Antibody edits against the protein Q58428

A histidine in a loop of the target, UniProt Q58428, sits where the heavy (VH) and light (VL) domains of an antibody Fv meet. Every structure and outcome described here is a computed prediction, with no binding measurement behind it.

Target: SGGKDINYIEVNYEIKKGSLFPPGFVDCNENISYNDEVVLIKDDTFLGIGRALMSGFEMKKAKHGALVNIRNVKS

Starting design: VH: QITLKESGPTLVKPTQTLTLTCSFSGFSLTTSGMGVGWIRQPPGKALEWLALIDWDDDKYHTTSLKTRLTISKDTSKNQVVLTMTNMDPVDTATYYCAREYYDFWSGSDAFDIWGQGTTVTVSS VL: ELVLTQPPSVSAAPGQKVTISCSGSSSNIENNYVYWYQQLPGTAPKLLIYDNNKRPSGIPDRFSGSKSGTSATLGITGLQTGDEADYYCGTWDSYLRAYVFGGGTELTVL

The predicted pose of the binder on its target:
């Protein structure tokens, strides 16, 4: 599939290696699965790569716990 | 001063439903970031988290007991109620309620104030 | 089997140092804040360390916390007989959508 199948996660801040928590989350591909590789974006700009700690459907509802393990940040 | 106190029956027969009430003061479940959780401890054994209800009525339950647990709140009375169905002797434990303090911005998520606990024995 | 693994017991003499480990996974310890709870005999647990390495008011600085990867450690220096207690690590698990505790560690001060 094209761009709509990309495992994107939209954030509202400049990320660092570590964890994405709910306050930094904006939106995502709800079809992301646990442990999928994901791309983090802000204002359509690629920021880095991470690994999902829950499904995209659950990310949209989550209030507790890290959503993504952020592994690589674009320099 | 923040306090929580558990109340309910101390002896329950197998198959019966247990209802425990957590009465608290010094904070409100209408305040963003606040929650109340239930944790149990069988005699001589480890702590086991059971359930949590937060300020906007979201509920979380340990997976293994999800079908047996119901958690609810009455914010006007500063009470949280845990109901556990089909009790068995292995459910004999001290049951604690505790305030969960969640900080949205940092992701902090702690049980910072605990009740004294109430011991429930399940026996015929 | 436990989600978070702790040694069942540790011991040391008064004045000595001890460490208590807590092993987990990426969905819990690695990516979520770790908490330590002290349970003195016959009492309810008390929050000892929050957010990996911070102390609530009233907890002396001889108690410390740290985390590396999927493992967390509670350190206690200058051991006193009053430190004899059970110690539990706890954290949120993002995959389980549940809070999880370690199995507890019994500290004996000899």
């Amino acid at each position: 599939s094209g761009g709509k199948d990309i495992n994107y996660i939209e954030v509202n801040y400049e990320i660092k290696k570590g964890s994405l928590f709910p306050p930094g989350f904006v939106d995502c591909n709800e079809n992301i699965s646990y442990n999928d590789e994901v791309v983090l974006i802000k204002d359509d700009t690629f920021l880095g790569i991470g690994r999902a700690l829950m499904s995209g459907f659950e990310m949209k509802k989550a209030k507790h716990g890290a959503l993504v393990n952020i592994r690589n940040v674009k320099s | 001063q923040i306090t929580l106190k558990e109340s309910g029956p101390t002896l329950v027969k197998p198959t019966q439903t247990l209802t425990l009430t957590c009465s608290f003061s010094g904070f409100s479940l209408t305040t963003s970031g606040m929650g109340v959780g239930w944790i149990r401890q069988p005699p001589g054994k480890a702590l086991e988290w059971l359930a949590l209800i937060d300020w906007d009525d979201d509920k979380y339950h340990t997976t293994s007991l999800k079908t047996r647990l119901t958690i609810s709140k009455d914010t006007s009375k500063n009470q949280v109620v845990l109901t556990m169905t089909n009790m068995d002797p292995v459910d004999t434990a001290t049951y604690y309620c505790a305030r969960e303090y969640y900080d949205f911005w940092s992701g902090s998520d702690a049980f910072d104030i605990w009740g004294q606990g109430t011991t429930v024995t399940v026996s015929s | 089997e436990l989600v978070l693994t702790q040694p069942p017991s540790v011991s040391a003499a008064p004045g000595q140092k001890v460490t208590i480990s807590c092993s987990g996974s990426s969905s819990n310890i690695e990516n979520n804040y770790v908490y330590w709870y002290q349970q003195l005999p016959g009492t309810a647990p008390k929050l000892l360390i929050y957010d990996n390495n911070k102390r609530p008011s009233g907890i002396p600085d001889r108690f410390s916390g740290s985390k590396s990867g999927t493992s967390a450690t509670l350190g206690i220096t200058g051991l006193q007989t009053g430190d004899e207690a059970d110690y539990y690590c706890g954290t949120w698990d993002s995959y389980l959508r549940a809070y999880v505790f370690g199995g507890g560690t019994e500290l004996t001060v000899l």

Numbering is sequential along each chain. Binder residues carry VH or VL, and all others belong to the target.

At the start, that histidine, His64, hydrogen-bonds to VH Glu100 and VH Asp109 and lies against VH Tyr60, VH Tyr102 and VL Trp92. Its neighbour Lys63 forms salt bridges with VH Asp56 and VH Asp58. Further out, VH Trp105 rests on Pro23, VL Asn31 hydrogen-bonds to Ser19, and VL Arg97 pairs with Glu58. Each design is made from the current lead, initially this Fv, and compared with it.

1. What follows from VH Tyr102Asp in CDR-H3, with VL Tyr33Leu in CDR-L1 and VL Trp92Asn in CDR-L3? Prediction: the design ranks worse. Both VH Tyr102 and VL Trp92 cover His64 and hydrogen-bond to its loop's backbone. Their replacements offer only a bond from VH Asp102 to His64 and contact between VL Asn92 and Gly65, while VH Glu100 loses its bond to His64. Lost aromatic cover is a likely cause, though no edit is isolated.

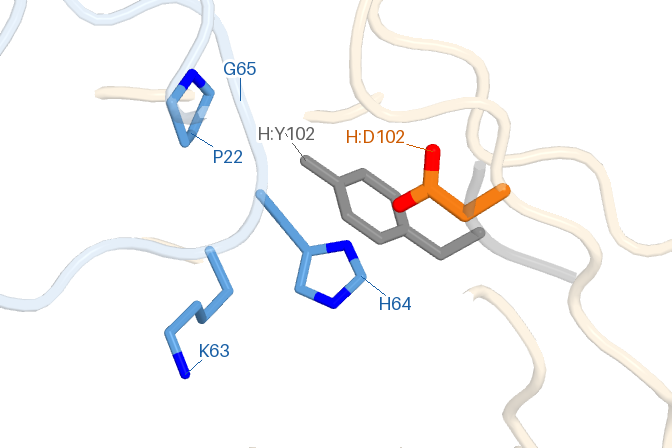
VH Tyr102Asp, with the old side chain gray, the new one orange, and target Pro22, Lys63, His64 and Gly65 blue. These views use one predicted model apiece and draw its polar contacts as dashes; the text counts only contacts that most of the models share.

2. How does VH Ser108Tyr in CDR-H3 fare alongside VL Tyr35Ser in CDR-L1? Prediction: it is probably inferior by the score. Neither position holds a stable contact with the target, before or after. VH Phe104 gains contact with Pro23, which does not explain the apparent decline.

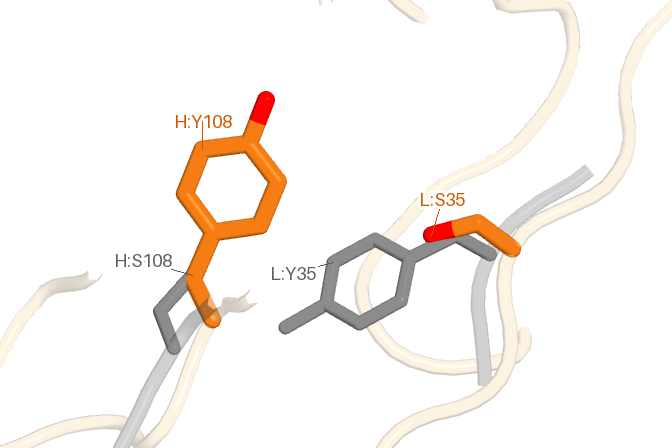
VH Ser108Tyr and VL Tyr35Ser, with no target residue near enough to draw.

3. What if VL Tyr35Ser comes with VH Asp54Tyr in CDR-H2? Prediction: the ranking is about the same. The aspartate only grazes Lys63 and His64, whereas the tyrosine lies against His64 and hydrogen-bonds to it. However, VH Asp58 loses its salt bridge, VH Asp56 its packing against Lys63, and VH Glu100 its bond to His64. Gains and losses may cancel.

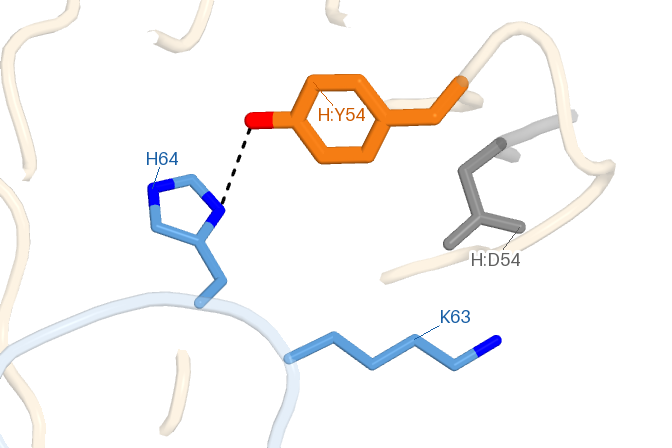
VH Asp54Tyr beside target Lys63 and His64.

4. What comes of VH Ser32Lys in CDR-H1, VL Tyr35Ser, and VL Leu96Lys in CDR-L3? Prediction: computed affinity rises slightly, and this becomes the current lead. None of these positions steadily touches the target in either form. Elsewhere, VH Phe104 settles against Pro23 and VH Tyr60 loses its packing with His64. The contacts leave the gain unexplained.

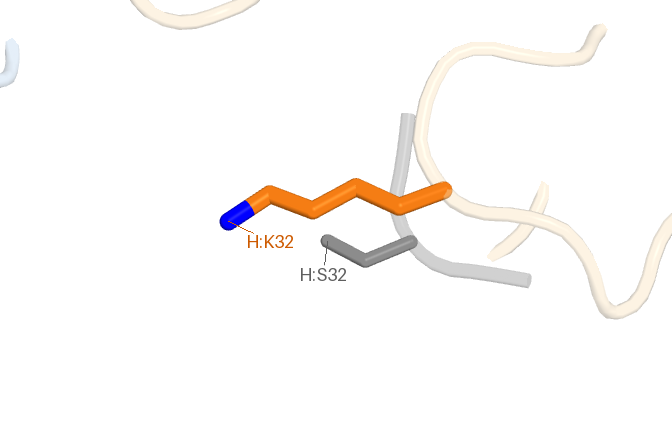
VH Ser32Lys, with no target residue within drawing range.

5. How does the lead respond to VH Asp58Gly in CDR-H2, with VH Phe104Trp and VH Trp105Phe in CDR-H3? Prediction: modelled affinity hardly moves. Glycine gives up the salt bridge to Lys63. VH Trp104 reaches Pro23 but not Pro22, where phenylalanine met both, and VH Phe105 lets go of Pro23. New packing around His64 from VH Leu52, VH Asp54 and VH Tyr60 may compensate.

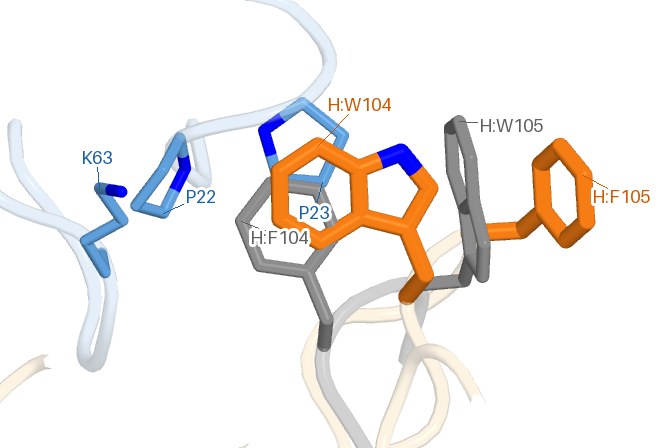
VH Phe104Trp and VH Trp105Phe with target Pro22, Pro23 and Lys63.

6. What is the effect of VH Lys32Ser, VH Trp105Tyr and VL Tyr33Trp? Prediction: the design is about level with the current lead. VH Tyr105 rests on Pro23 as tryptophan did, suggesting that either aromatic face suits the proline ring. VL position 33 still only brushes Phe21, and VH Tyr60 regains contact with His64.

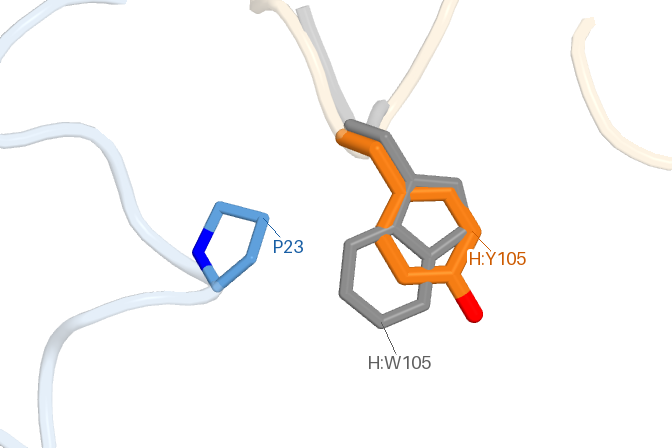
VH Trp105Tyr next to target Pro23.

7. What happens with VH Tyr102Thr and VH Phe104Trp together? Prediction: expected affinity falls sharply. The tyrosine's contact with His64 and bond to the Lys63 backbone disappear, and the binder shifts. VH Thr102 now meets Pro23, and VH Trp104 meets Asn12 and Pro23, while VH Trp105 leaves Pro23 and VL Asn31 loses its bonds to Ser19. Since design 5 tolerates VH Trp104, albeit with other edits, removing the tyrosine is the likelier cause.

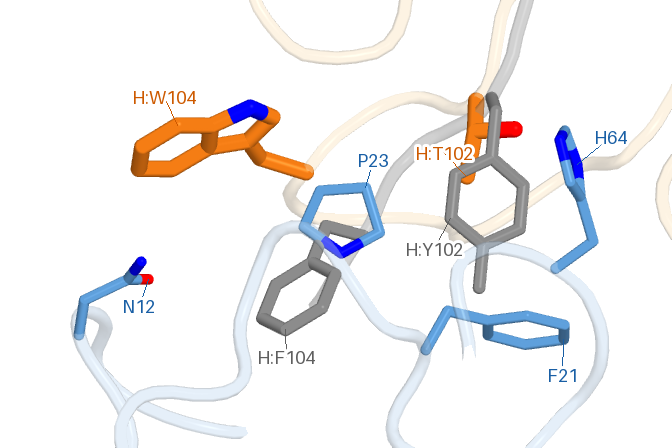
VH Tyr102Thr and VH Phe104Trp, with the old binder overlaid on the new pose, near target Asn12, Phe21, Pro23 and His64.

8. Where do VH Lys32Ser, VH Trp55Tyr in CDR-H2 and VH Asp109Leu in CDR-H3 leave the design? Prediction: it ranks slightly better and becomes the current lead. In the previous lead VH Asp109 scarcely reaches His64; leucine packs against it, and VH Tyr60 returns to it too. VH positions 32 and 55 make no lasting target contact. Closer enclosure of the histidine may help, but the edits cannot be credited separately.

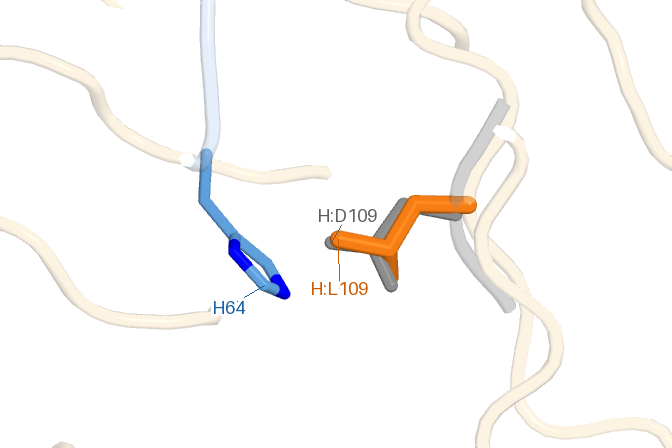
VH Asp109Leu beside target His64.

9. What do VH Gly107Ser and VH Leu109Asp, both in CDR-H3, do? Prediction: the result is inferior by the score. Serine contacts Phe21, which glycine only skims. Aspartate trades leucine's packing for a hydrogen bond to His64, while VH Tyr60 and VH Glu100 lose theirs. The rearranged bonds or the loss of glycine's backbone freedom could be responsible, so this does not establish that aspartate is unsuitable.

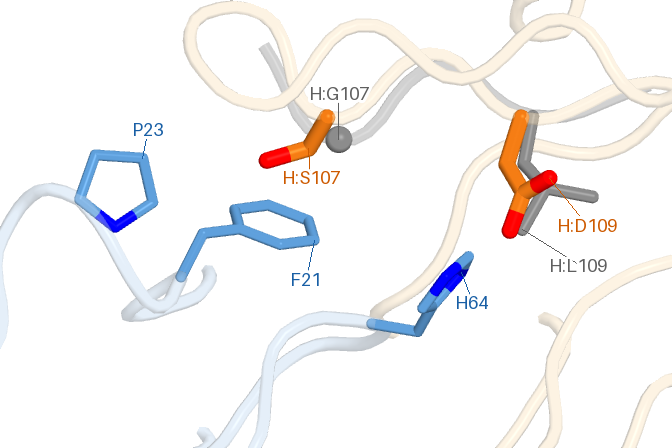
VH Gly107Ser and VH Leu109Asp with target Phe21, Pro23 and His64.

10. How do VH Phe104Tyr, VL Ser26Thr in CDR-L1 and VL Lys96Arg compare with the current lead? Prediction: they rank about the same. VH Tyr104 covers Pro22 and Pro23 just as phenylalanine does. VL Thr26 reaches Asn69 and VL Tyr33 meets Phe21, with no evident net benefit. VL position 96 still has no steady partner on the target.

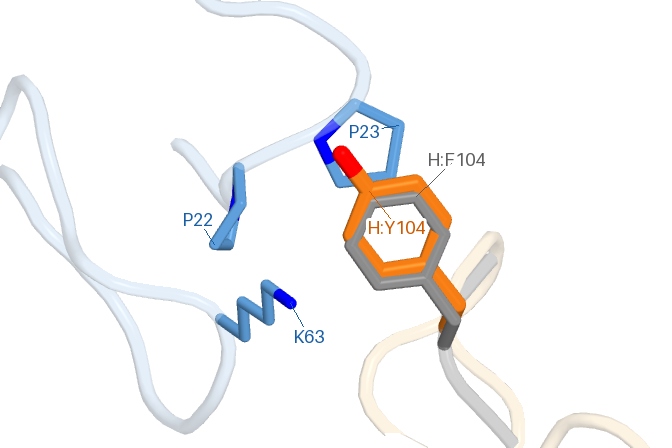
VH Phe104Tyr near target Pro22, Pro23 and Lys63.

11. What does VL Ser26Thr do alone? Prediction: computed affinity is essentially unchanged. Serine lies at the fringe of Leu53 and Asn69, and threonine, larger by a methyl group, makes firmer contact with Asn69. With the edit isolated, that added contact appears to be worth little.

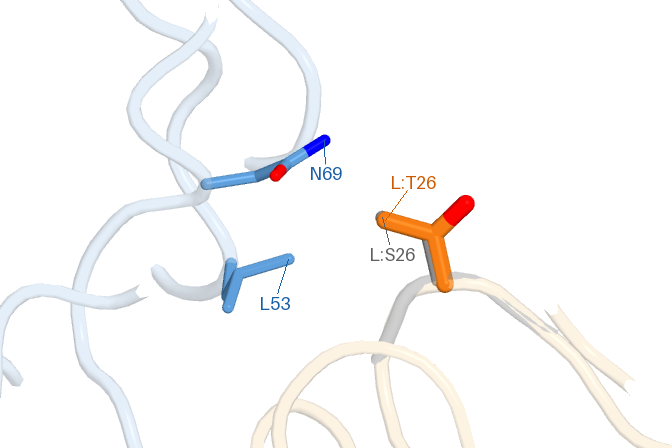
VL Ser26Thr beside target Leu53 and Asn69.

12. What results from VH Trp105Tyr, VH Leu109Asp and, in CDR-L3, VL Ala98Gly? Prediction: the design roughly ties with the current lead. VH Tyr105 keeps the Pro23 contact, and VH Asp109 hydrogen-bonds to His64 as VH Tyr60 withdraws. VL position 98 has no stable contact, but neighbouring VL Arg97 gains Met54 and a bond to the His64 backbone. VH Tyr102 moves its backbone bond from Lys63 to Gly65. These exchanges seem to balance.

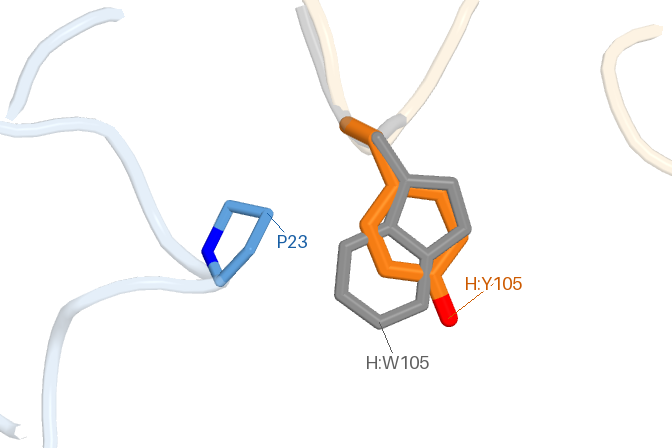
VH Trp105Tyr with target Pro23.

13. What about VH Phe104Tyr with VH Leu109Asp and VL Ala98Gly? Prediction: this design is superior by the score and becomes the current lead. VH Tyr104 retains both prolines, and VH Asp109, VH Tyr60 and VH Tyr102 change contacts as in design 12. The two designs differ only at VH positions 104 and 105, so tyrosine followed by tryptophan seems the better pair here. Yet VH Tyr104 brings no gain in design 10, so the benefit may depend on the combination; the contacts do not show why.

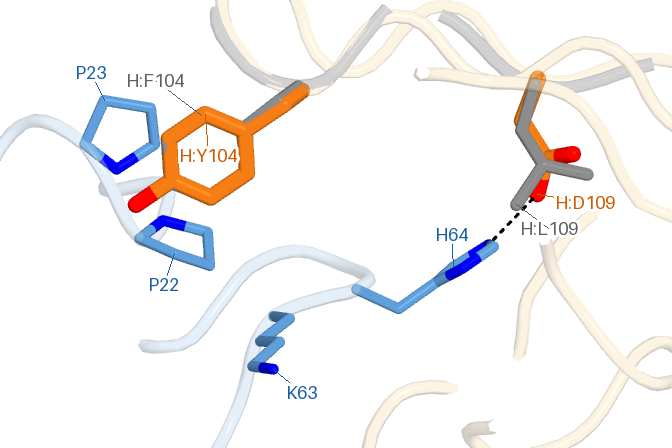
VH Phe104Tyr and VH Leu109Asp with target Pro22, Pro23, Lys63 and His64.

14. How does VH Trp105Arg fare with VL Gly98Ala? Prediction: it is a poorer predicted binder. Arginine hardly reaches Pro23, where tryptophan rested, and VH Tyr104 loses both prolines as well. A flexible, charged side chain plausibly suits this nonpolar patch less than a ring does. The VL edit may also contribute, although it makes no steady contact.

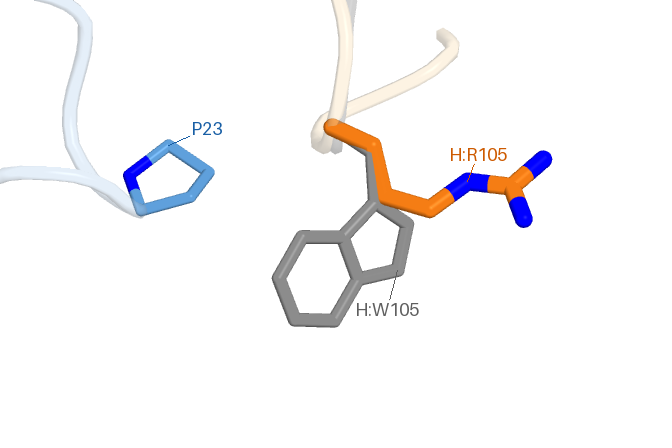
VH Trp105Arg beside target Pro23.

15. What is the outcome of VH Tyr104Phe, VH Asp109His and VL Gly98Ala? Prediction: modelled affinity falls. VH Phe104 keeps both prolines, but VH His109 only grazes His64, losing aspartate's hydrogen bond. VH Tyr102 also loses its bond to Gly65, although VH Tyr60 returns to His64. Histidine may supply neither aspartate's bonding nor leucine's packing, but the two reversions could share the blame.

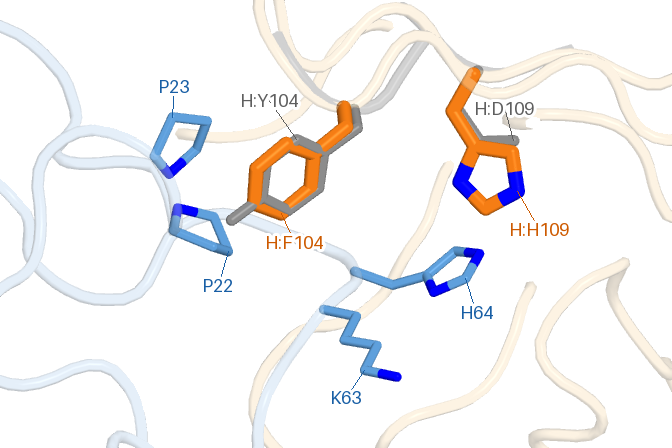
VH Tyr104Phe and VH Asp109His with target Pro22, Pro23, Lys63 and His64.

Design 13 is the best overall, ranking far better than the start, with a confidently predicted interface. It carries VH Trp55Tyr, VH Phe104Tyr, VL Tyr35Ser, VL Leu96Lys and VL Ala98Gly. Of these, only VH Tyr104 steadily touches the target, so direct contacts explain the gain only in part.

Final design: VH: QITLKESGPTLVKPTQTLTLTCSFSGFSLTTSGMGVGWIRQPPGKALEWLALIDYDDDKYHTTSLKTRLTISKDTSKNQVVLTMTNMDPVDTATYYCAREYYDYWSGSDAFDIWGQGTTVTVSS VL: ELVLTQPPSVSAAPGQKVTISCSGSSSNIENNYVSWYQQLPGTAPKLLIYDNNKRPSGIPDRFSGSKSGTSATLGITGLQTGDEADYYCGTWDSYKRGYVFGGGTELTVL

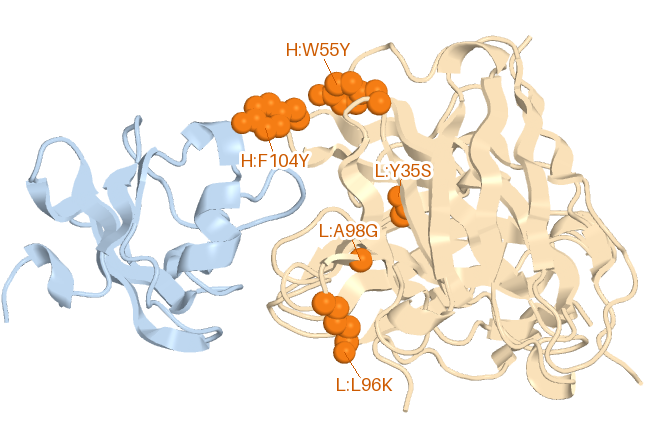
The final complex, with the target pale blue, the binder pale orange and side chains that differ from the start as orange spheres.

The predictions favor a binder that surrounds His64 with aromatic rings, VH Tyr102 and VL Trp92, and hydrogen-bonding carboxylates, VH Glu100 and VH Asp109. Leucine also serves at VH position 109. For the helical Pro22 and Pro23, they favor aromatic side chains at VH positions 104 and 105, with tyrosine and tryptophan in the best design.

Around this core, VH Asp56 and VH Asp58 complement Lys63, though design 5 manages without the latter, and VL Arg97 complements Glu58. Small polar side chains supply hydrogen bonds, from VL Asn31 to Ser19 and from VL Asn32 and VL Ser94 to the Ala66 backbone, while VL Tyr95 lies against Tyr34.

Judging from combined edits, the predictions favor avoiding small polar replacements for VH Tyr102 or VL Trp92, arginine at VH position 105, histidine at VH position 109 and possibly serine in place of VH Gly107.